The surface this nanobody covers is a patch of strands and adjoining loops, where aromatic and aliphatic side chains lie among charged ones, many of them glutamates. It belongs to a cupin domain-containing protein from Mycobacteriales, annotated as an (S)-ureidoglycine aminohydrolase.

Target sequence: MTTSTSTSTAVISDARAIELEDWGPLPEATAEPMATAGKKLWTGDGVLEVGLWKCAPGPSRWVFETNESITVLEGRMTVSEEGGQTYDINAGDSAVFAKGWTGTWDIHETILKVYTVF

Starting nanobody: QVQLVESGGGLVQPGGSLRLSCAASGITGRIKSNGWYRQAPGKQRELVARSLRYHIILYADSVKGRFTISRDNDKSTVYLQMNSLKPEDTAVYYCNILFGGGTLPEFEESWGQGTQVTVSS

Modelled complex:
């Protein structure tokens, strides 16, 4: 068994090839069910976590209870901040959602993202 | 309206175990996050355990390793397994559920009325 005692480094190689677990339908969905899958890649103290997340297209409404940074690897979506601006987020883009953020995610093509909760 | 009903509390000796349940009924979306809080007489309500997005679970230091939060989405029920109970665990335990996807313009947070856990020394 390989331990992390020499370093606590976690490397995400070839993220698109990683086998994801079925995480069930997205609770935030506002119309049809939106399937999700994911995999935890690193966990720290408290809420600290890095993982992969995949979500089928559809509209959804979000409230963030934690800070979260994402980098989108595949897909595209439109994100609208309540009372604020609208952003198009595509593969290669990153975004940060601060705790308390409220708005909508309209996923147009299945999203695969790396997430970091802090 | 959503109603949360806790059960499973009671009187137990130190070292004993209890399993709390929190059943949701009424208009429900899917559970987005859920947790257990407790309040002893004269104390502020404190976090015991919370399950967040991505199945991230946060435990209070005082219960870590002894308590386990879980849920059954099919039954719309949230659980707290409490092992190795100590007198300082004596409190009223409340469940809290945040639902997503409803007819309301905002997410709905619901609290139960609480269930008493008493650990006699």
């Amino acid at each position: 068994m390989t331990t992390s005692t020499s370093t606590s480094t976690a490397v995400i190689s070839d993220a698109r090839a990683i086998e994801l677990e079925d995480w069930g339908p997205l609770p935030e969905a506002t119309a049809e069910p939106m399937a999700t899958a994911g995999k935890k890649l690193w966990t720290g103290d408290g809420v600290l976590e890095v993982g992969l997340w995949k979500c089928a297209p559809g509209p959804s409404r979000w409230v963030f209870e934690t800070n979260e940074s994402i980098t989108v690897l595949e897909g595209r979506m439109t994100v609208s901040e309540e009372g604020g601006q609208t952003y198009d987020i595509n593969a290669g883009d990153s975004a940060v959602f601060a705790k308390g953020w409220t708005g909508t995610w309209d996923i147009h093509e299945t999203i695969l993202k790396v997430y970091t909760v802090f | 309206q959503v109603q949360l009903v806790e059960s499973g509390g009671g009187l137990v000796q130190p070292g004993g175990s209890l399993r709390l349940s929190c059943a949701a009924s009424g208009i429900t979306g899917r559970i987005k996050s859920n947790g257990w809080y407790r309040q002893a007489p004269g104390k502020q309500r404190e976090l015991v355990a919370r399950s967040l997005r991505y199945h991230i679970i946060l435990y209070a230091d005082s219960v870590k390793g002894r308590f386990t939060i879980s849920r059954d989405n099919d039954k719309s029920t949230v659980y707290l397994q409490m092992n190795s109970l100590k007198p300082e665990d004596t409190a009223v335990y409340y469940c809290n559920i945040l639902f997503g996807g409803g007819t309301l313009p905002e997410f709905e947070e619901s609290w139960g009325q609480g269930t008493q856990v008493t650990v006699s020394s």

All structures and binding changes here are computed predictions, and none has been measured. Numbering runs sequentially along each chain, without an antibody scheme. The binder's CDR1 loop includes positions 30–33, CDR2 includes 50–58, and CDR3 includes 98–107. Each trial mutates the working design, meaning the best so far, and is compared with it.

What does Y54→F/I56→V do to CDR2? The binder's Y54 nestles among target W23, W53, Y115 and V117, hydrogen bonds to E68 and K113, and reaches K40 through its backbone. Its neighbor I56 rests on target V47, E49 and V117.

Result: The modelled interface deteriorates sharply, and the calculation finds no reliable pose. Removing a hydroxyl and a methylene may loosen the fit, but there are no dependable contacts to show how.

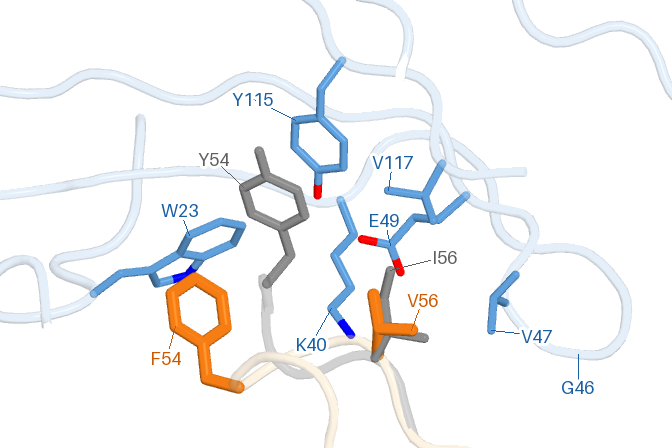
Y54→F/I56→V laid onto the earlier pose near target W23, V47 and Y115, with old side chains gray, new ones orange and target residues blue. The close-ups each come from a single predicted structure, whose polar contacts are dashed; the discussion ignores those that don't recur across predictions.

How does CDR3 respond to P105→W/F107→S? The backbone of P105 hydrogen bonds to target R61, while F107 lies against target E28, R61, W62 and V63.

Result: Computed binding is about the same. W105 only grazes R61, S107 finds no lasting partner, and the binder's K32 loses a bond to target V63. This stretch apparently contributes less than its contacts suggest.

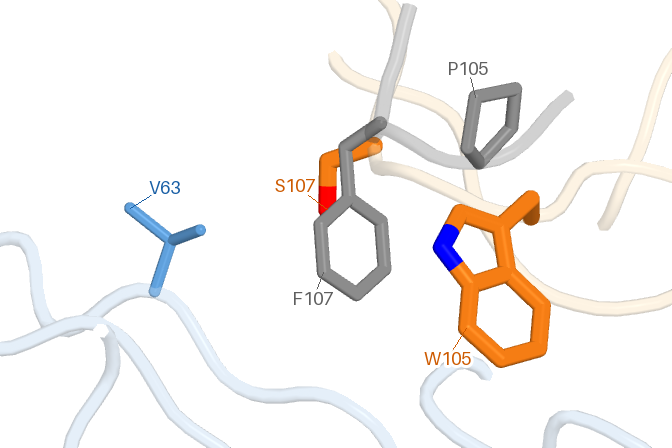
P105→W/F107→S near target V63, with the old binder laid onto the new pose.

What about R30→N in CDR1? The arginine leans on target P27.

Result: The modelled interface improves, and N30 joins the working design. It stays against P27 and hydrogen bonds to that residue's backbone, while the binder's K32 gains a salt bridge to target E28. A short amide plausibly suits the loop's exposed backbone.

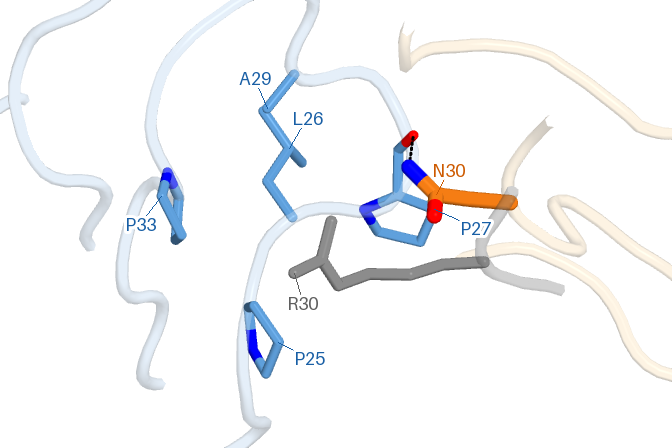
R30→N beside target L26, P27 and A29.

What follows from R53→Q/P105→V? The binder's R53 forms a salt bridge with target E28, touches W62 and bonds to the backbone of V63. P105 now only brushes target R61.

Result: Predicted binding holds level, so neither mutation is kept. Q53 hydrogen bonds to target T66 and E68, and V105 makes a backbone bond to R61. These may compensate for the lost salt bridge.

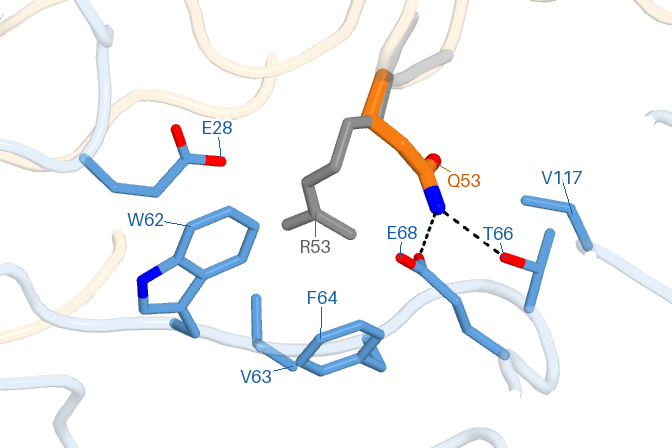
R53→Q among target E28, T66 and E68.

How does I56→D fare? The isoleucine covers target V47, E49 and V117.

Result: It is strongly disfavored by the calculation. D56 forms a salt bridge with target K40 but sits close to the negative E49. Repulsion and lost hydrophobic packing probably outweigh the new ion pair.

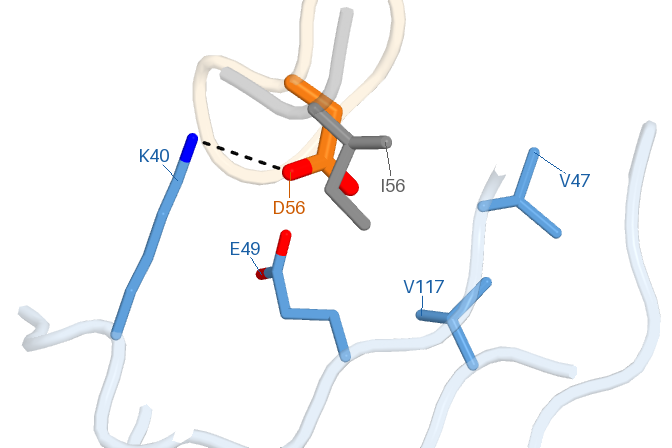
I56→D among target K40, V47, E49 and V117.

What happens with K32→I/G100→L? K32 lies along target E28 and pairs with its charge, while G100 hardly reaches target P27.

Result: The pair is predicted to boost binding, and both mutations are carried forward. I32 sits against target P27 and E28, and L100 against E28 and R61. The added nonpolar contact seems to outweigh losing the salt bridge and a backbone bond from binder G102 to target A29, though neither mutation can take sole credit.

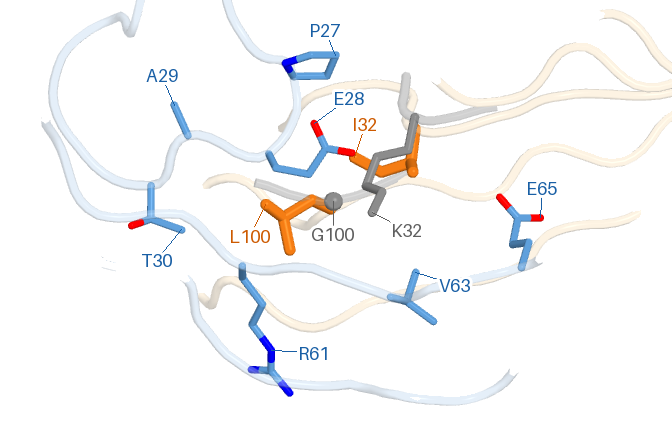
K32→I/G100→L near target P27, E28 and R61.

What is the effect of Y54→R/P105→Y? Y54 occupies the aromatic pocket and bonds to target E68 and K113. P105 has a backbone bond to target R61.

Result: Computed binding goes down. R54 pairs with E68 but approaches the positive K113 and leaves target W53 and V117. Y105 keeps the backbone bond and adds contact with target T30. The likelier problem is a cation in a pocket that holds both charges.

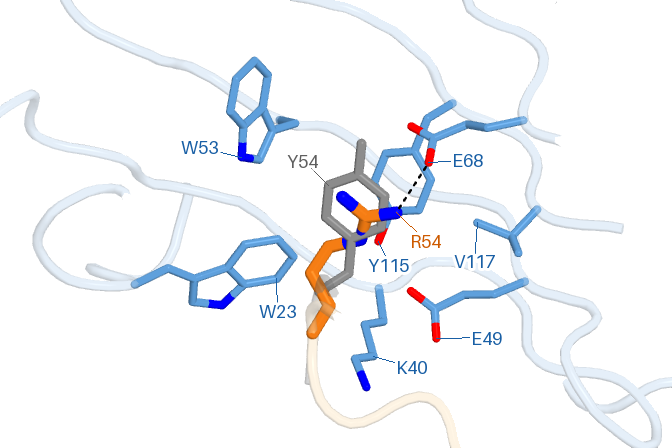
Y54→R among target W23, W53, E68 and Y115.

And R53→Y/Y54→F? R53 engages target E28, W62 and V63, while Y54 bonds to target E68 and K113.

Result: This variant underperforms in silico. Y53 turns to hydrogen bond with target E65 and T66. F54 touches target W23, L26 and W53 but loses the polar partners, suggesting that the hydroxyl helps seat the ring. Either mutation could contribute.

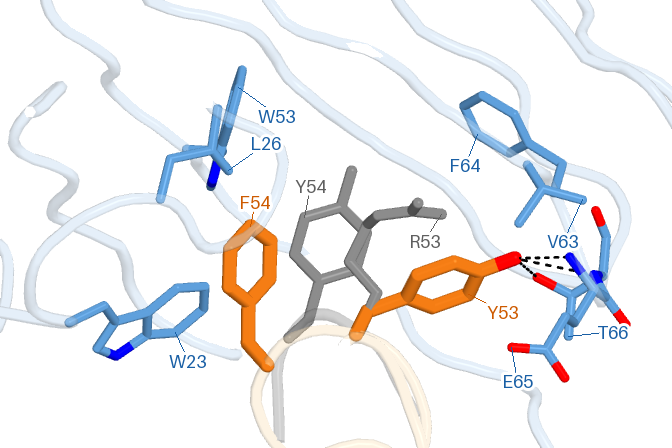
R53→Y/Y54→F near target W23, W53, E65 and T66.

What does the charge reversal E106→K do? The glutamate has only marginal contact with target R61.

Result: The modelled interface is essentially unchanged. K106 has no consistent partner, so this position probably faces mostly solvent.

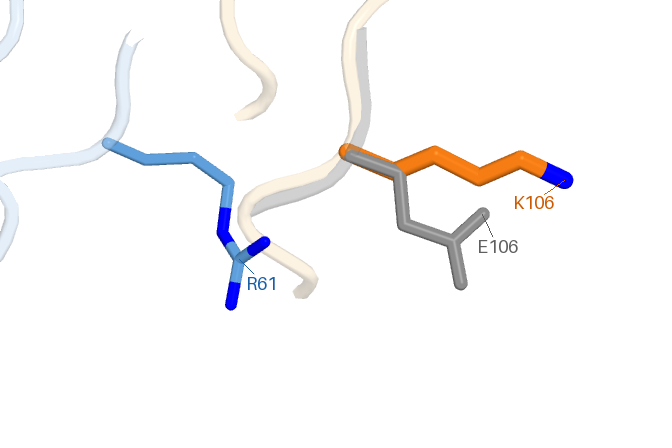
E106→K near target R61.

Where does S33→L/Y54→R lead? S33 hydrogen bonds to target E65, and Y54 fills its pocket beside target W23.

Result: Computed binding falls steeply. L33 lies against target V63 and E65 without the hydrogen bond, and R54 retains only W23. The binder's R53 also trades target E28 for E68 and lets go of V63. Disturbing both sites seems to shift CDR2, though their shares cannot be separated.

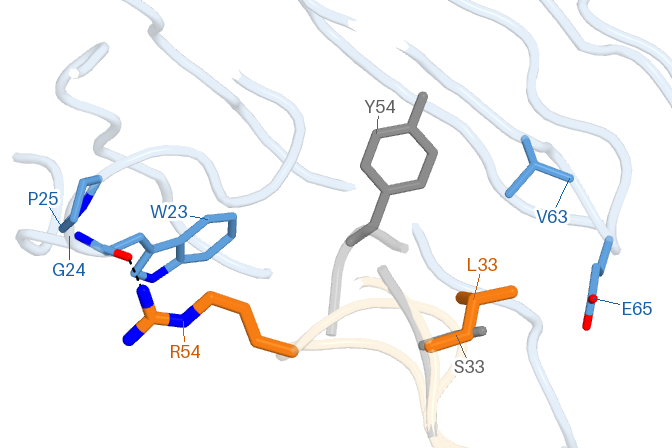
S33→L/Y54→R near target W23, V63 and E65, with the old binder laid onto the new pose.

What comes of P105→V/F107→H? P105 bonds through its backbone to target R61, and F107 covers target R61, W62 and V63.

Result: The calculation shows no real preference. V105 and H107 preserve those contacts, while binder L104 gains target T30 and L100 loses target E28. Again, this end of CDR3 looks permissive.

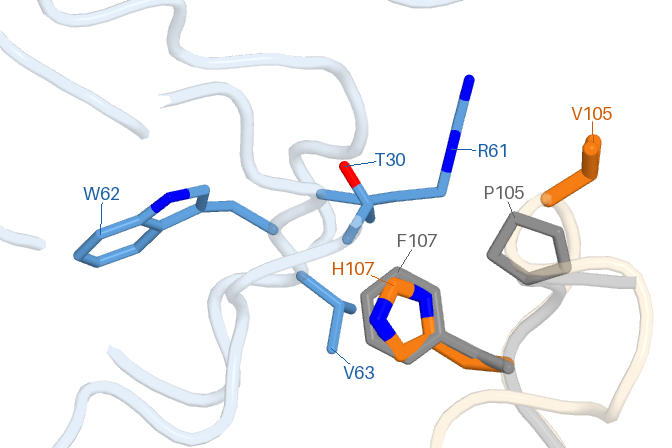
P105→V/F107→H beside target R61, W62 and V63.

How does N30→R/H55→G compare? N30 touches target P27 and bonds to its backbone. H55 rests on target W23 and makes a backbone bond to target K40.

Result: Predicted binding stays about level, and the working design stands. G55 keeps the K40 bond, which needs no side chain. This time R30 bonds to the backbone of target P27 and A29, hinting that reaching the backbone matters more than which residue does it.

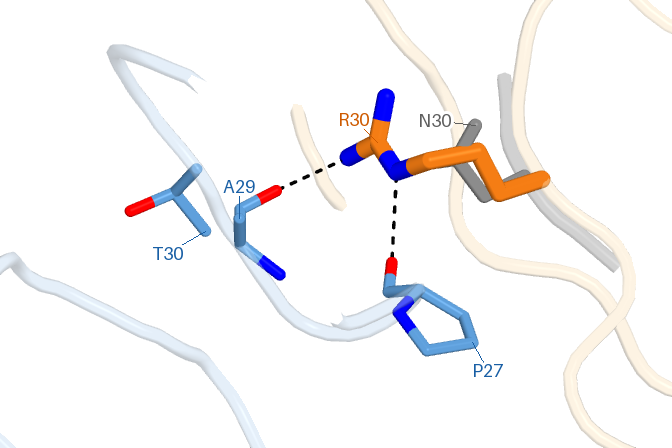
N30→R beside target P27, A29 and T30.

What about I32→K/H55→G? I32 lies against target P27 and E28, while H55 contacts target W23 and K40.

Result: The two designs perform comparably in silico, so I32 and H55 stay. K32 turns toward target V63 and forms a salt bridge with E65, and G55 again holds K40. Isoleucine thus seems not to be essential, and L100 may account for some of the earlier gain.

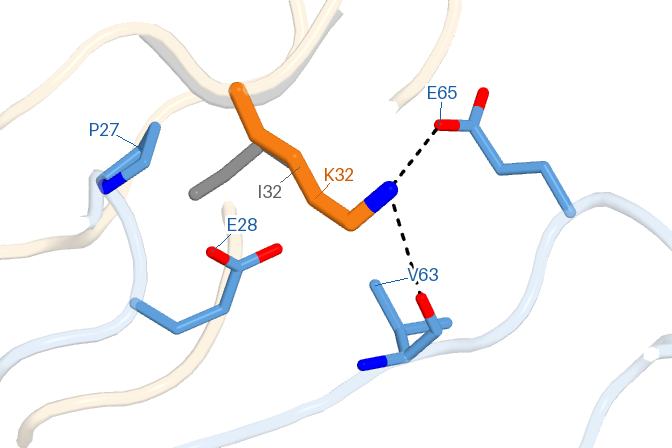
I32→K among target P27, E28, V63 and E65.

What does R53→Y/L58→T bring? R53 reaches target E28, W62 and V63, and L58 covers target G46 and V47.

Result: The modelled interface deteriorates. Y53 moves to target F64, E65 and T66, and T58 keeps only V47. Since glutamine was tolerated at 53, ring bulk is a likelier culprit than lost charge, although the smaller T58 may also cost packing.

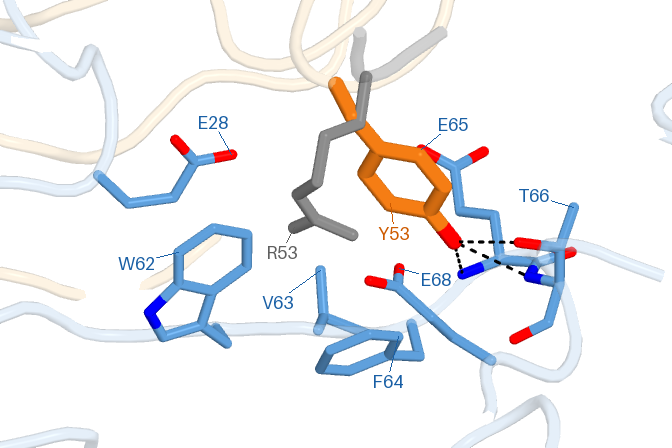
R53→Y among target E28, F64, E65 and T66.

How does I32→R behave on its own? The isoleucine contacts target P27 and E28.

Result: It is predicted to diminish binding. R32 gains a salt bridge to E28 but gives up P27, and binder L100 loses E28. Lysine lost those same packing contacts without a net penalty, so they do not fully explain the decline.

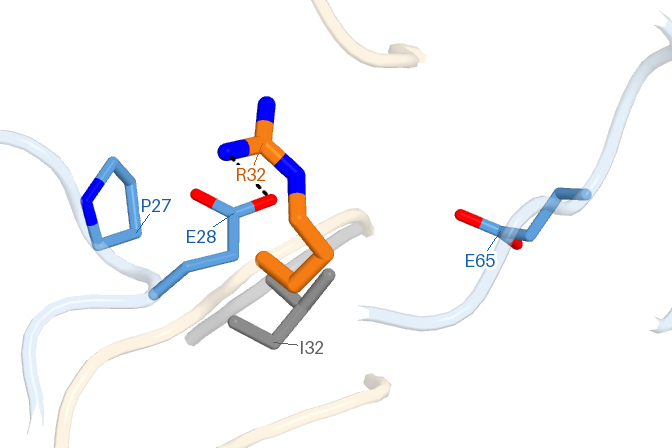
I32→R near target P27, E28 and E65.

What happens with Y54→F/I56→L? Y54 bonds to target E68 and K113 within its pocket, and I56 sits on target V47, E49 and V117.

Result: The pair is disfavored by the calculation. L56 keeps all of isoleucine's partners, but F54 shifts toward target L26 and T36, away from E68, K113, Y115 and V117. That points to the missing hydroxyl as the probable cause.

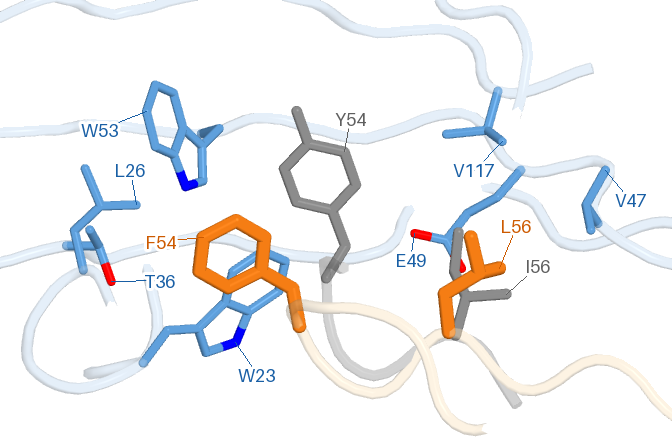
Y54→F/I56→L among target W23, L26, W53 and V117.

What does Y54→S do alone? The tyrosine spans the pocket from target W23 and W53 to E68 and K113.

Result: Computed binding drops a long way. S54 scarcely meets W23, and binder R53 and I56 lose their contacts with target V63 and E49, respectively. Serine has a hydroxyl but apparently lacks the reach and bulk to use this pocket.

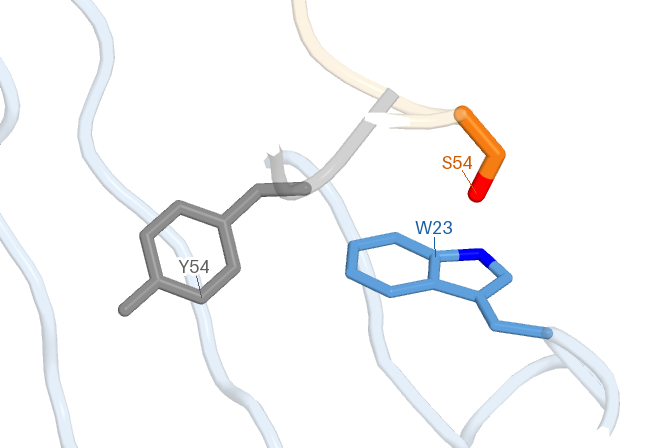
Y54→S near target W23, with the old binder laid onto the new pose.

How does CDR3 take L98→F/L100→F? L98 touches target E65, while L100 lies against target E28 and R61.

Result: The variant underperforms in silico. F98 adds contact with target V63, but F100 abandons both partners for target T30. The rings may fit this space less readily than leucines, though neither is tested alone.

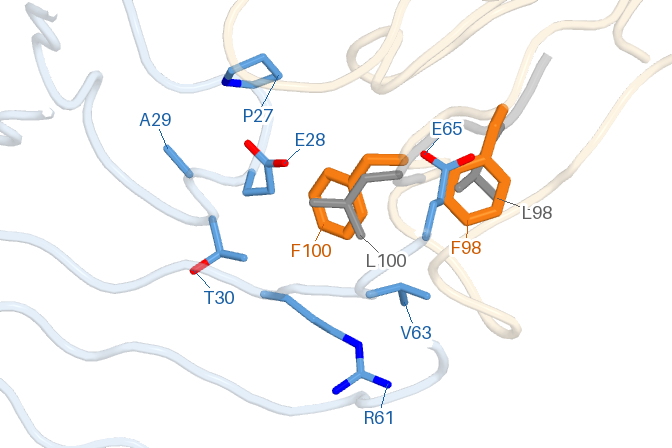
L98→F/L100→F near target E28, T30, R61 and E65.

The best design overall carries R30→N/K32→I/G100→L. It is favored over the start by a wide margin in the calculation, and its interface is predicted with confidence.

Final nanobody: QVQLVESGGGLVQPGGSLRLSCAASGITGNIISNGWYRQAPGKQRELVARSLRYHIILYADSVKGRFTISRDNDKSTVYLQMNSLKPEDTAVYYCNILFLGGTLPEFEESWGQGTQVTVSS

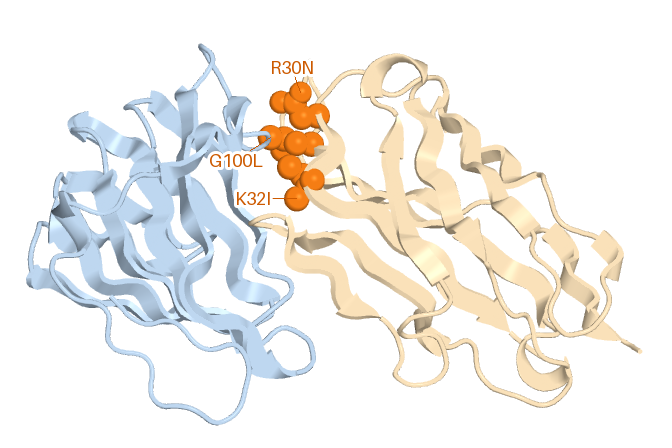
The whole final complex, target pale blue and binder pale orange, with side chains that differ from the start as orange spheres.

The predictions favor, above all, tyrosine at binder position 54, with its ring among target W23, W53, Y115 and V117 and its hydroxyl available to E68 and K113. Every variant replacing it fares worse. Beside it, they favor a hydrophobic residue such as isoleucine at 56 over target V47 and V117. An acid there, next to target E49, is one to avoid.

Along the target's P27–E28 loop, the preferred combination is a backbone hydrogen bond from position 30, isoleucine at 32 and leucine at 100. Position 53 accepts a flexible polar residue, arginine or glutamine. Binder S33, R50, L52 and L98 surround target E65, although none is tested alone. Arginine at 32 is disfavored, as are the variants with aromatic rings at 53 or at 98 and 100, while side chains at 55 and 105–107 appear largely free to vary. On this charged surface, the predictions reward a close fit more reliably than an extra salt bridge.